User: The target is an ester cyclase from Chloroflexota.

Target sequence: MVSTKNQAAFLQAIEQWNSGNLNAYLELYDEHVVLNGFPPGLPPGRVGARLFYEGIWAAFPGSHLILHDLILEDDRLACRYELEATHQGEFMGVPPTGKKVRVPGITICRFEDGVCVERWNQADMMGWMQQLGAMPQ

Starting minibinder: MSDEKAREVLEELERIIEEEGDDMNKNDIMYAFYFFFGLFTRHFNGDEELLEEFIDFARKIFEKYGIDEEAVEFFINILKKRVEERKKKQ

All structures and binding outcomes here are computed, not measured. What does A71D do to the binder?

Reply: Predicted affinity decreases. A71, in helix 4, rests against the target's P136, and with aspartate the binder cannot be placed reliably. A charge may be unwelcome beside that nonpolar ring.

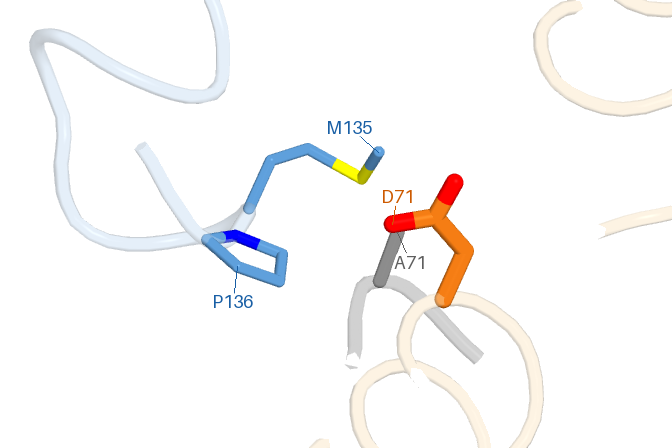
A71D near target M135 and P136, with the old side chain gray, the new one orange and target residues blue. Here and below, any dashes link polar atoms that lie close in one sampled model; the text goes by what most predictions agree on, which may be fewer bonds.

User: What about F37M?

Reply: It comes out behind the starting design in the prediction. F37, in helix 2, lies against target M92 and G93. The variant has no dependable pose, so it is only a guess that a flat ring suits this loop better than flexible methionine.

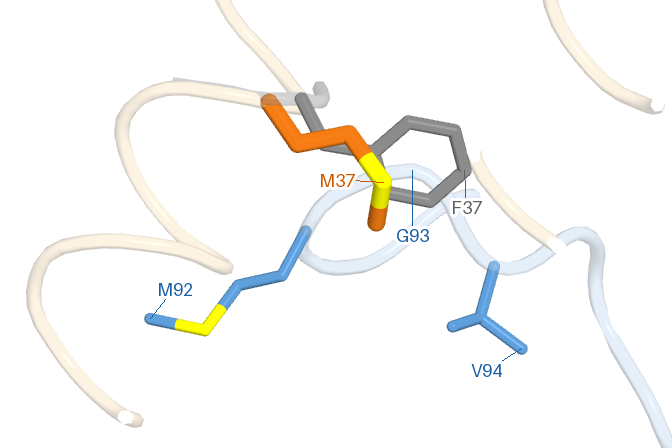
F37M beside target M92, G93 and V94.

User: And Y34F together with F37M?

Reply: The pair is far inferior by the score, so the starting design remains the running best. Y34, also in helix 2, touches target M92, M129 and M135 and hydrogen-bonds to the backbone of A134. The variant's placement is too uncertain to explain the drop.

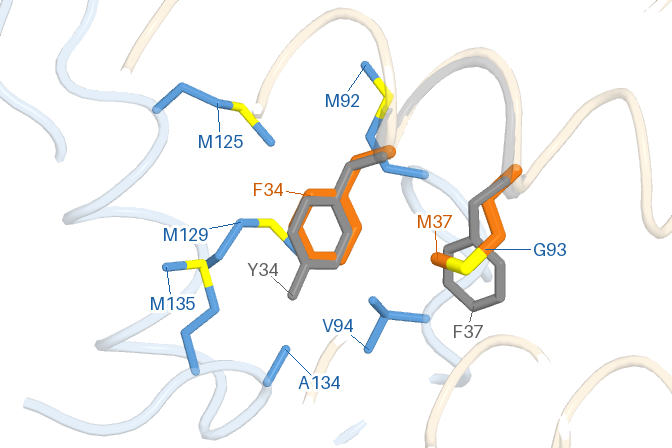
Y34F and F37M with target M92, G93, M129, A134 and M135.

User: What does Y34F do alone?

Reply: Predicted affinity increases greatly, making this the running best. F34 gives up the hydrogen bond but adds target M125 and M126 to its methionine contacts. Elsewhere, binder D28 gains a hydrogen bond to target Q122, and binder F62 and I67 reach target M135. Without its hydroxyl, the ring probably settles better among these greasy side chains, a benefit that does not appear alongside F37M.

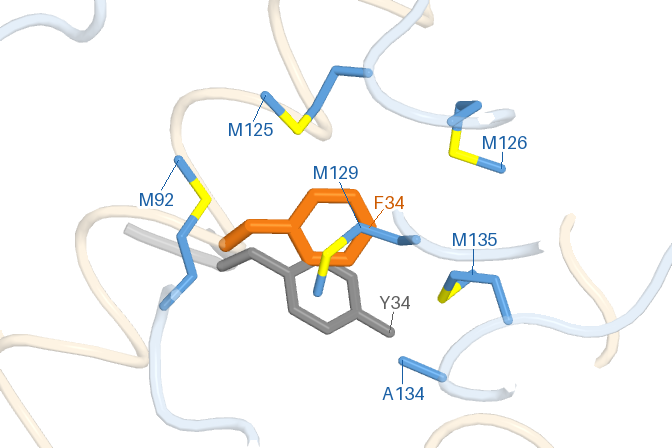
Y34F among target M92, M125, M126, M129 and M135.

User: With F34 in place, how does A71W fare?

Reply: It is predicted to be deleterious. Position 71 trades target P136 for M126, M129, Q130 and M135, while binder F34, F62 and I67 all lose M135. The bulky indole seems to make its contacts at its neighbours' expense.

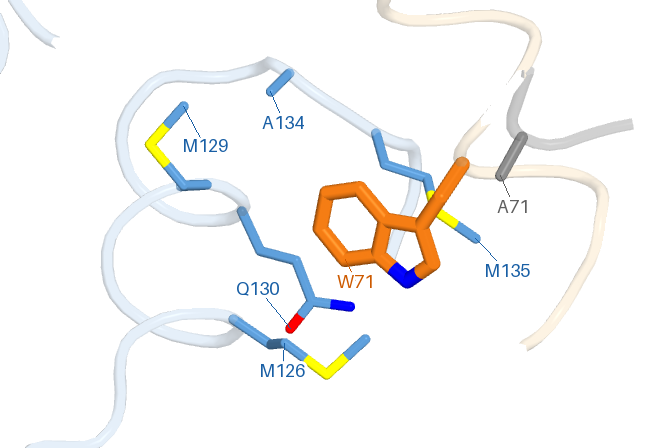
A71W near target M126, M129, Q130 and M135, with the old binder laid onto the new pose.

User: What happens with Y31L?

Reply: It comes out ahead in the prediction and is carried forward. In helix 2, Y31 touches target P39, F52, M92 and M125; leucine keeps P39 and M125, leaves the others and picks up F38. Binder N25 also gains a hydrogen bond to target Q122. A smaller, wholly nonpolar side chain may seat this end of the helix better.

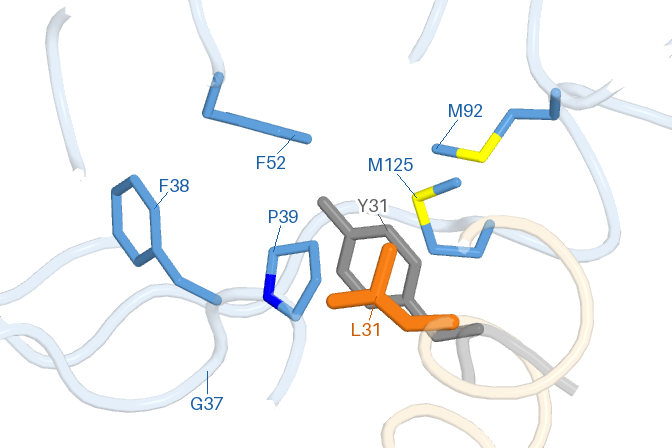
Y31L with target F38, P39, F52, M92 and M125.

User: And M30L with F35Y?

Reply: This variant is superior by the score and becomes the running best. Both positions lie in helix 2. L30 touches target M126 as methionine does, while Y35 keeps target P39 but loses L42 and M92. Binder F62 and I67 regain contact with target M135, lost with Y31L, which may help. Neither mutation can be credited separately.

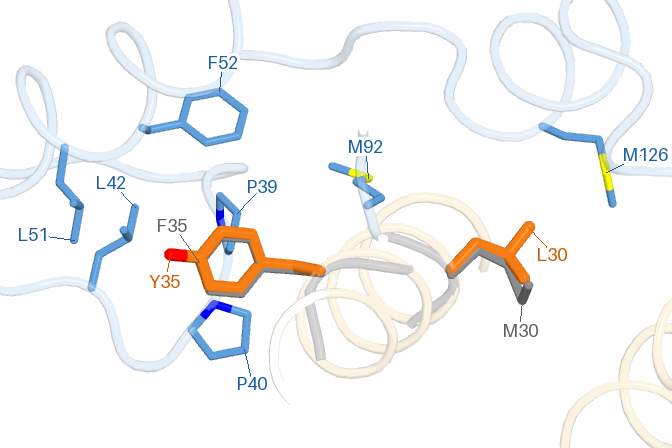
M30L and F35Y with target P39, L42, M92 and M126.

User: How about N27D?

Reply: Predicted affinity decreases. N27, early in helix 2, hydrogen-bonds to the target backbone at A123 and M125. Aspartate bonds to target Q122 instead, and binder N25 and D28 lose their bonds to that residue. The backbone probably needs asparagine's amide, which can donate hydrogen bonds where a carboxylate cannot.

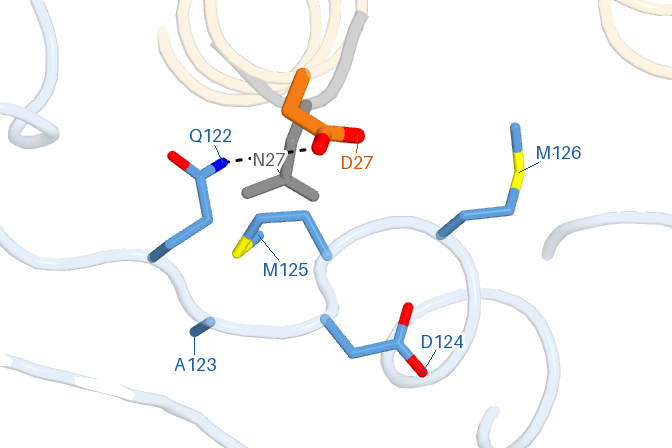
N27D beside target Q122, A123 and M125.

User: What does F36Y do?

Reply: It is inferior by the score. This helix 2 ring stays against target P40, and the hydroxyl adds a hydrogen bond to its backbone. However, other contacts shift, with binder F62 and I67 losing target M135. The new bond may not repay that rearrangement.

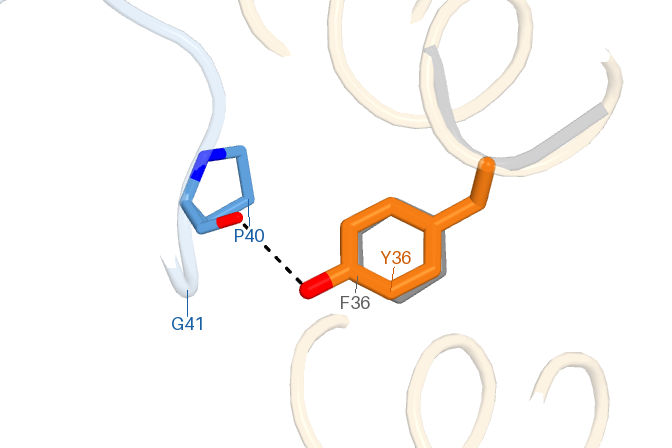
F36Y beside target P40 and G41.

User: What about F34W with R82K?

Reply: The pair is predicted to be roughly neutral and is not kept. W34 reaches further target residues, including F91, W128 and L132, and bonds to the backbone of M92, but loses M135. In helix 4, K82 lacks the salt bridge that R82 makes with target E90. A gain and a loss may cancel, or both may matter little.

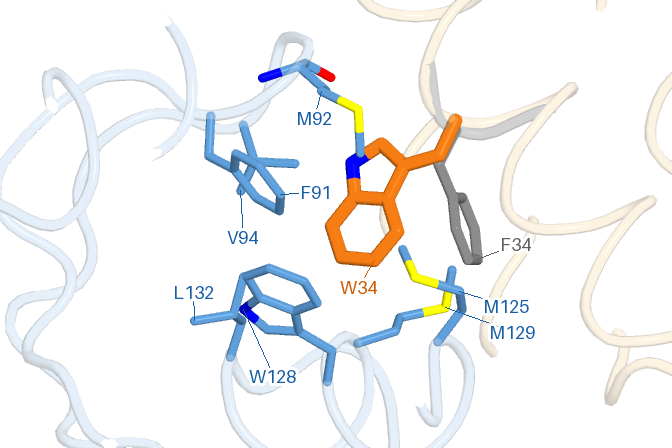
F34W among target F91, M92, W128, M129 and L132.

User: And Q90N in the binder?

Reply: Predicted affinity is essentially unchanged, and Q90 stays. Neither side chain makes lasting contact with the target from the binder's C-terminal tip.

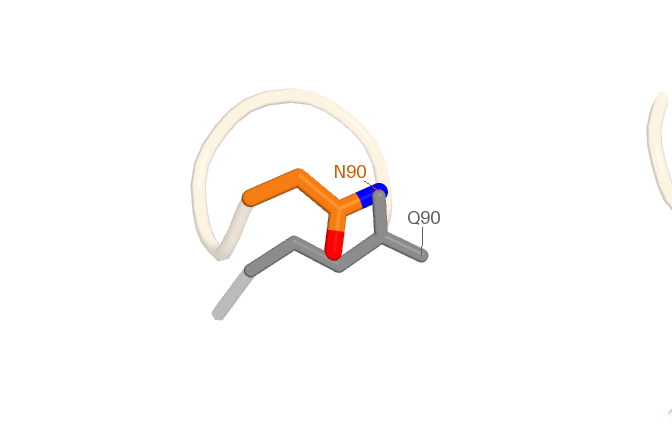
Q90N, with no target residue close enough to draw.

User: How does T41L fare?

Reply: It falls behind the running best in the prediction. T41, in helix 2, only grazes target E90 and G93. Leucine presses against G93, but binder I78 loses target V94, and binder I67 loses target M126 and M135. Extra bulk here may nudge other contacts apart.

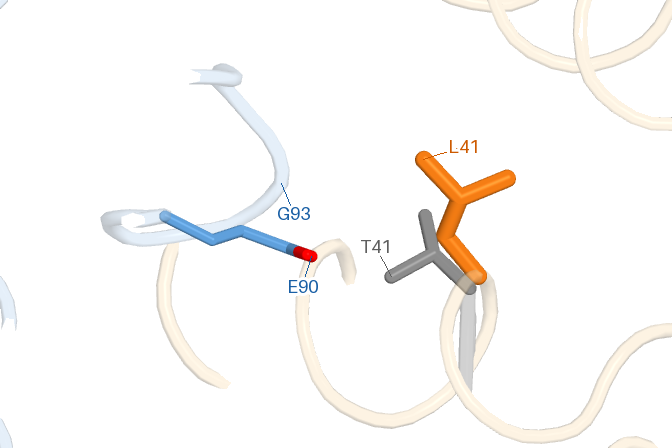
T41L near target E90 and G93.

User: What if L31Y restores the tyrosine?

Reply: That is predicted to be deleterious, so L31 stays. Tyrosine reaches target G37, F52 and M92 but gives up F38, and binder N27 no longer nestles against target M125. This agrees with the earlier comparison and suggests that fit matters more here than reach.

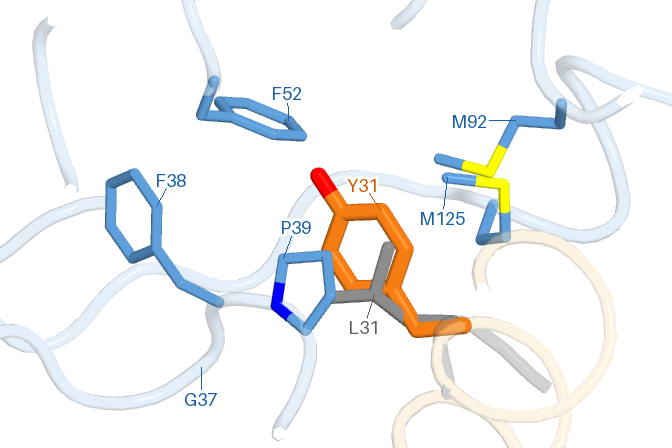
L31Y with target G37, F38, F52, M92 and M125.

User: What happens with Y35L?

Reply: Predicted affinity decreases sharply. Y35 lies against target P39, and no trustworthy pose emerges with leucine. Aromatic rings stack well on proline, and both phenylalanine and tyrosine make this contact, so the ring is probably what matters.

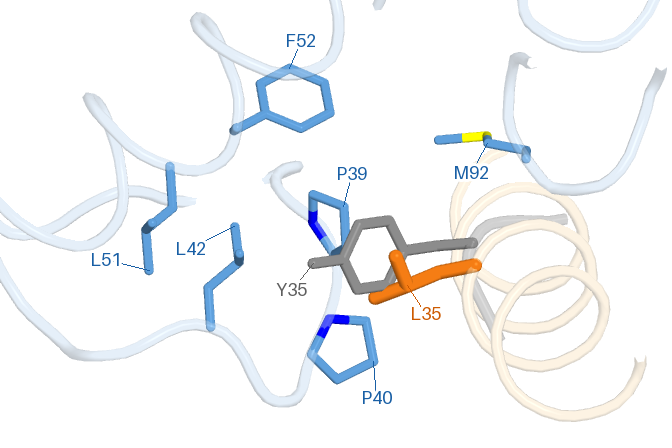
Y35L near target P39, L42, F52 and M92.

User: And D28Q with F36Y?

Reply: The variant comes out far behind in the prediction. In helix 2, Q28 loses aspartate's hydrogen bond to target Q122, while Y36 again bonds to the backbone of target P40. F36Y alone costs less, which suggests that D28Q adds to the damage, at least in this pairing.

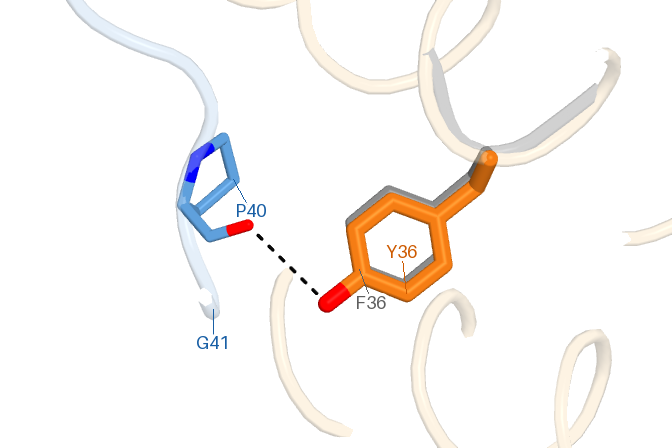
F36Y with target P40 and G41.

User: What does F34V do?

Reply: It is far inferior by the score. F34 spans target M92, M125, M129 and M135, whereas valine reaches only M92. Valine is probably too small to fill the space among these methionines.

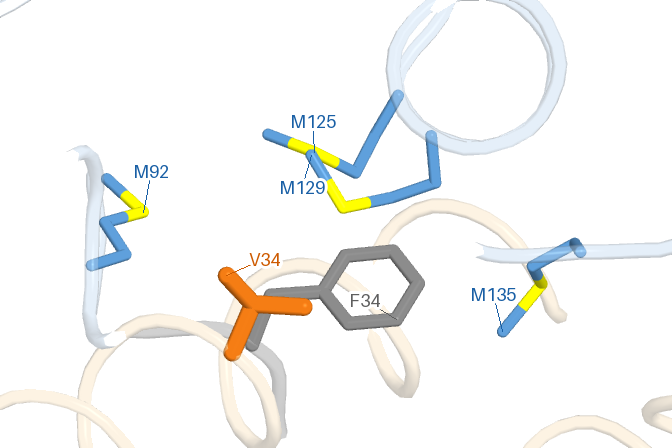
F34V among target M92, M125, M129 and M135.

User: How about N27L with L31V?

Reply: Together they are predicted to be strongly deleterious, and the binder's position becomes uncertain. Leucine's side chain cannot make N27's hydrogen bonds to the target backbone, and valine may fall short of L31's target partners F38, P39 and M125. Either or both could be responsible.

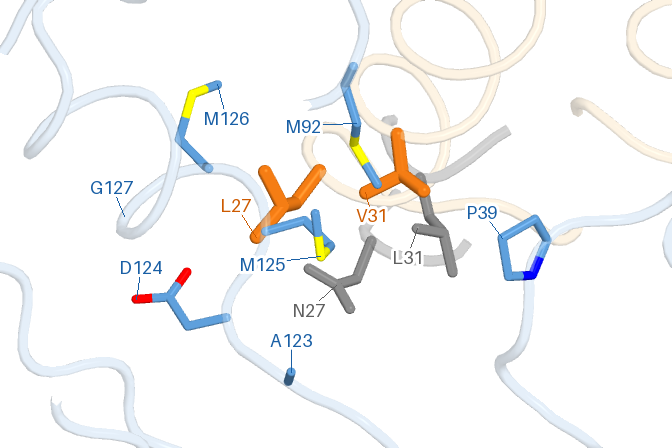
N27L and L31V near target P39, A123 and M125, with the variant laid onto the earlier design's pose.

User: Which design is best overall, and what does this target want?

Reply: The best carries M30L, Y31L, Y34F and F35Y. It comes out far ahead of the start in the prediction, with a confidently modelled interface.

Final sequence: MSDEKAREVLEELERIIEEEGDDMNKNDILLAFFYFFGLFTRHFNGDEELLEEFIDFARKIFEKYGIDEEAVEFFINILKKRVEERKKKQ

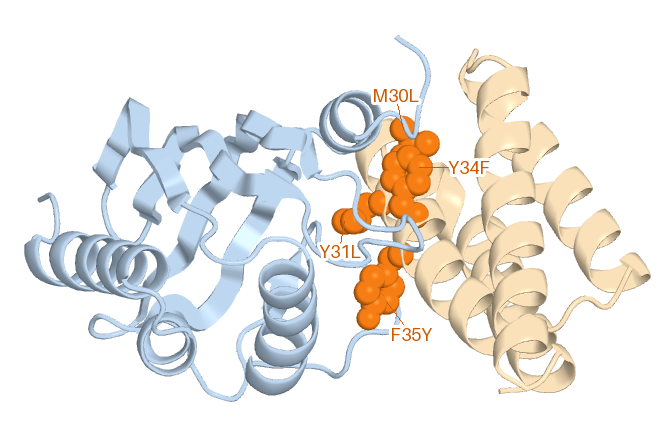
The whole final complex, with the target pale blue, the binder pale orange and side chains that differ from the start as orange spheres.

The predictions favor a largely nonpolar helix 2 set against the target's methionines and prolines. On the binder, that means a large hydrophobic ring at 34, with phenylalanine well ahead of tyrosine; leucine rather than tyrosine at 31; an aromatic ring at 35 against target P39; and phenylalanine at 36 and 37. They also favor specific polar contacts: asparagine at 27 for the target backbone, and probably aspartate at 28 for target Q122.

They disfavor shrinking binder position 34, removing the ring at 35 or 37, leucine at 41, and aspartate or tryptophan in place of the small A71. An added hydrogen bond or a wider reach does not by itself raise predicted affinity, and is best judged by what it displaces across the rest of the interface.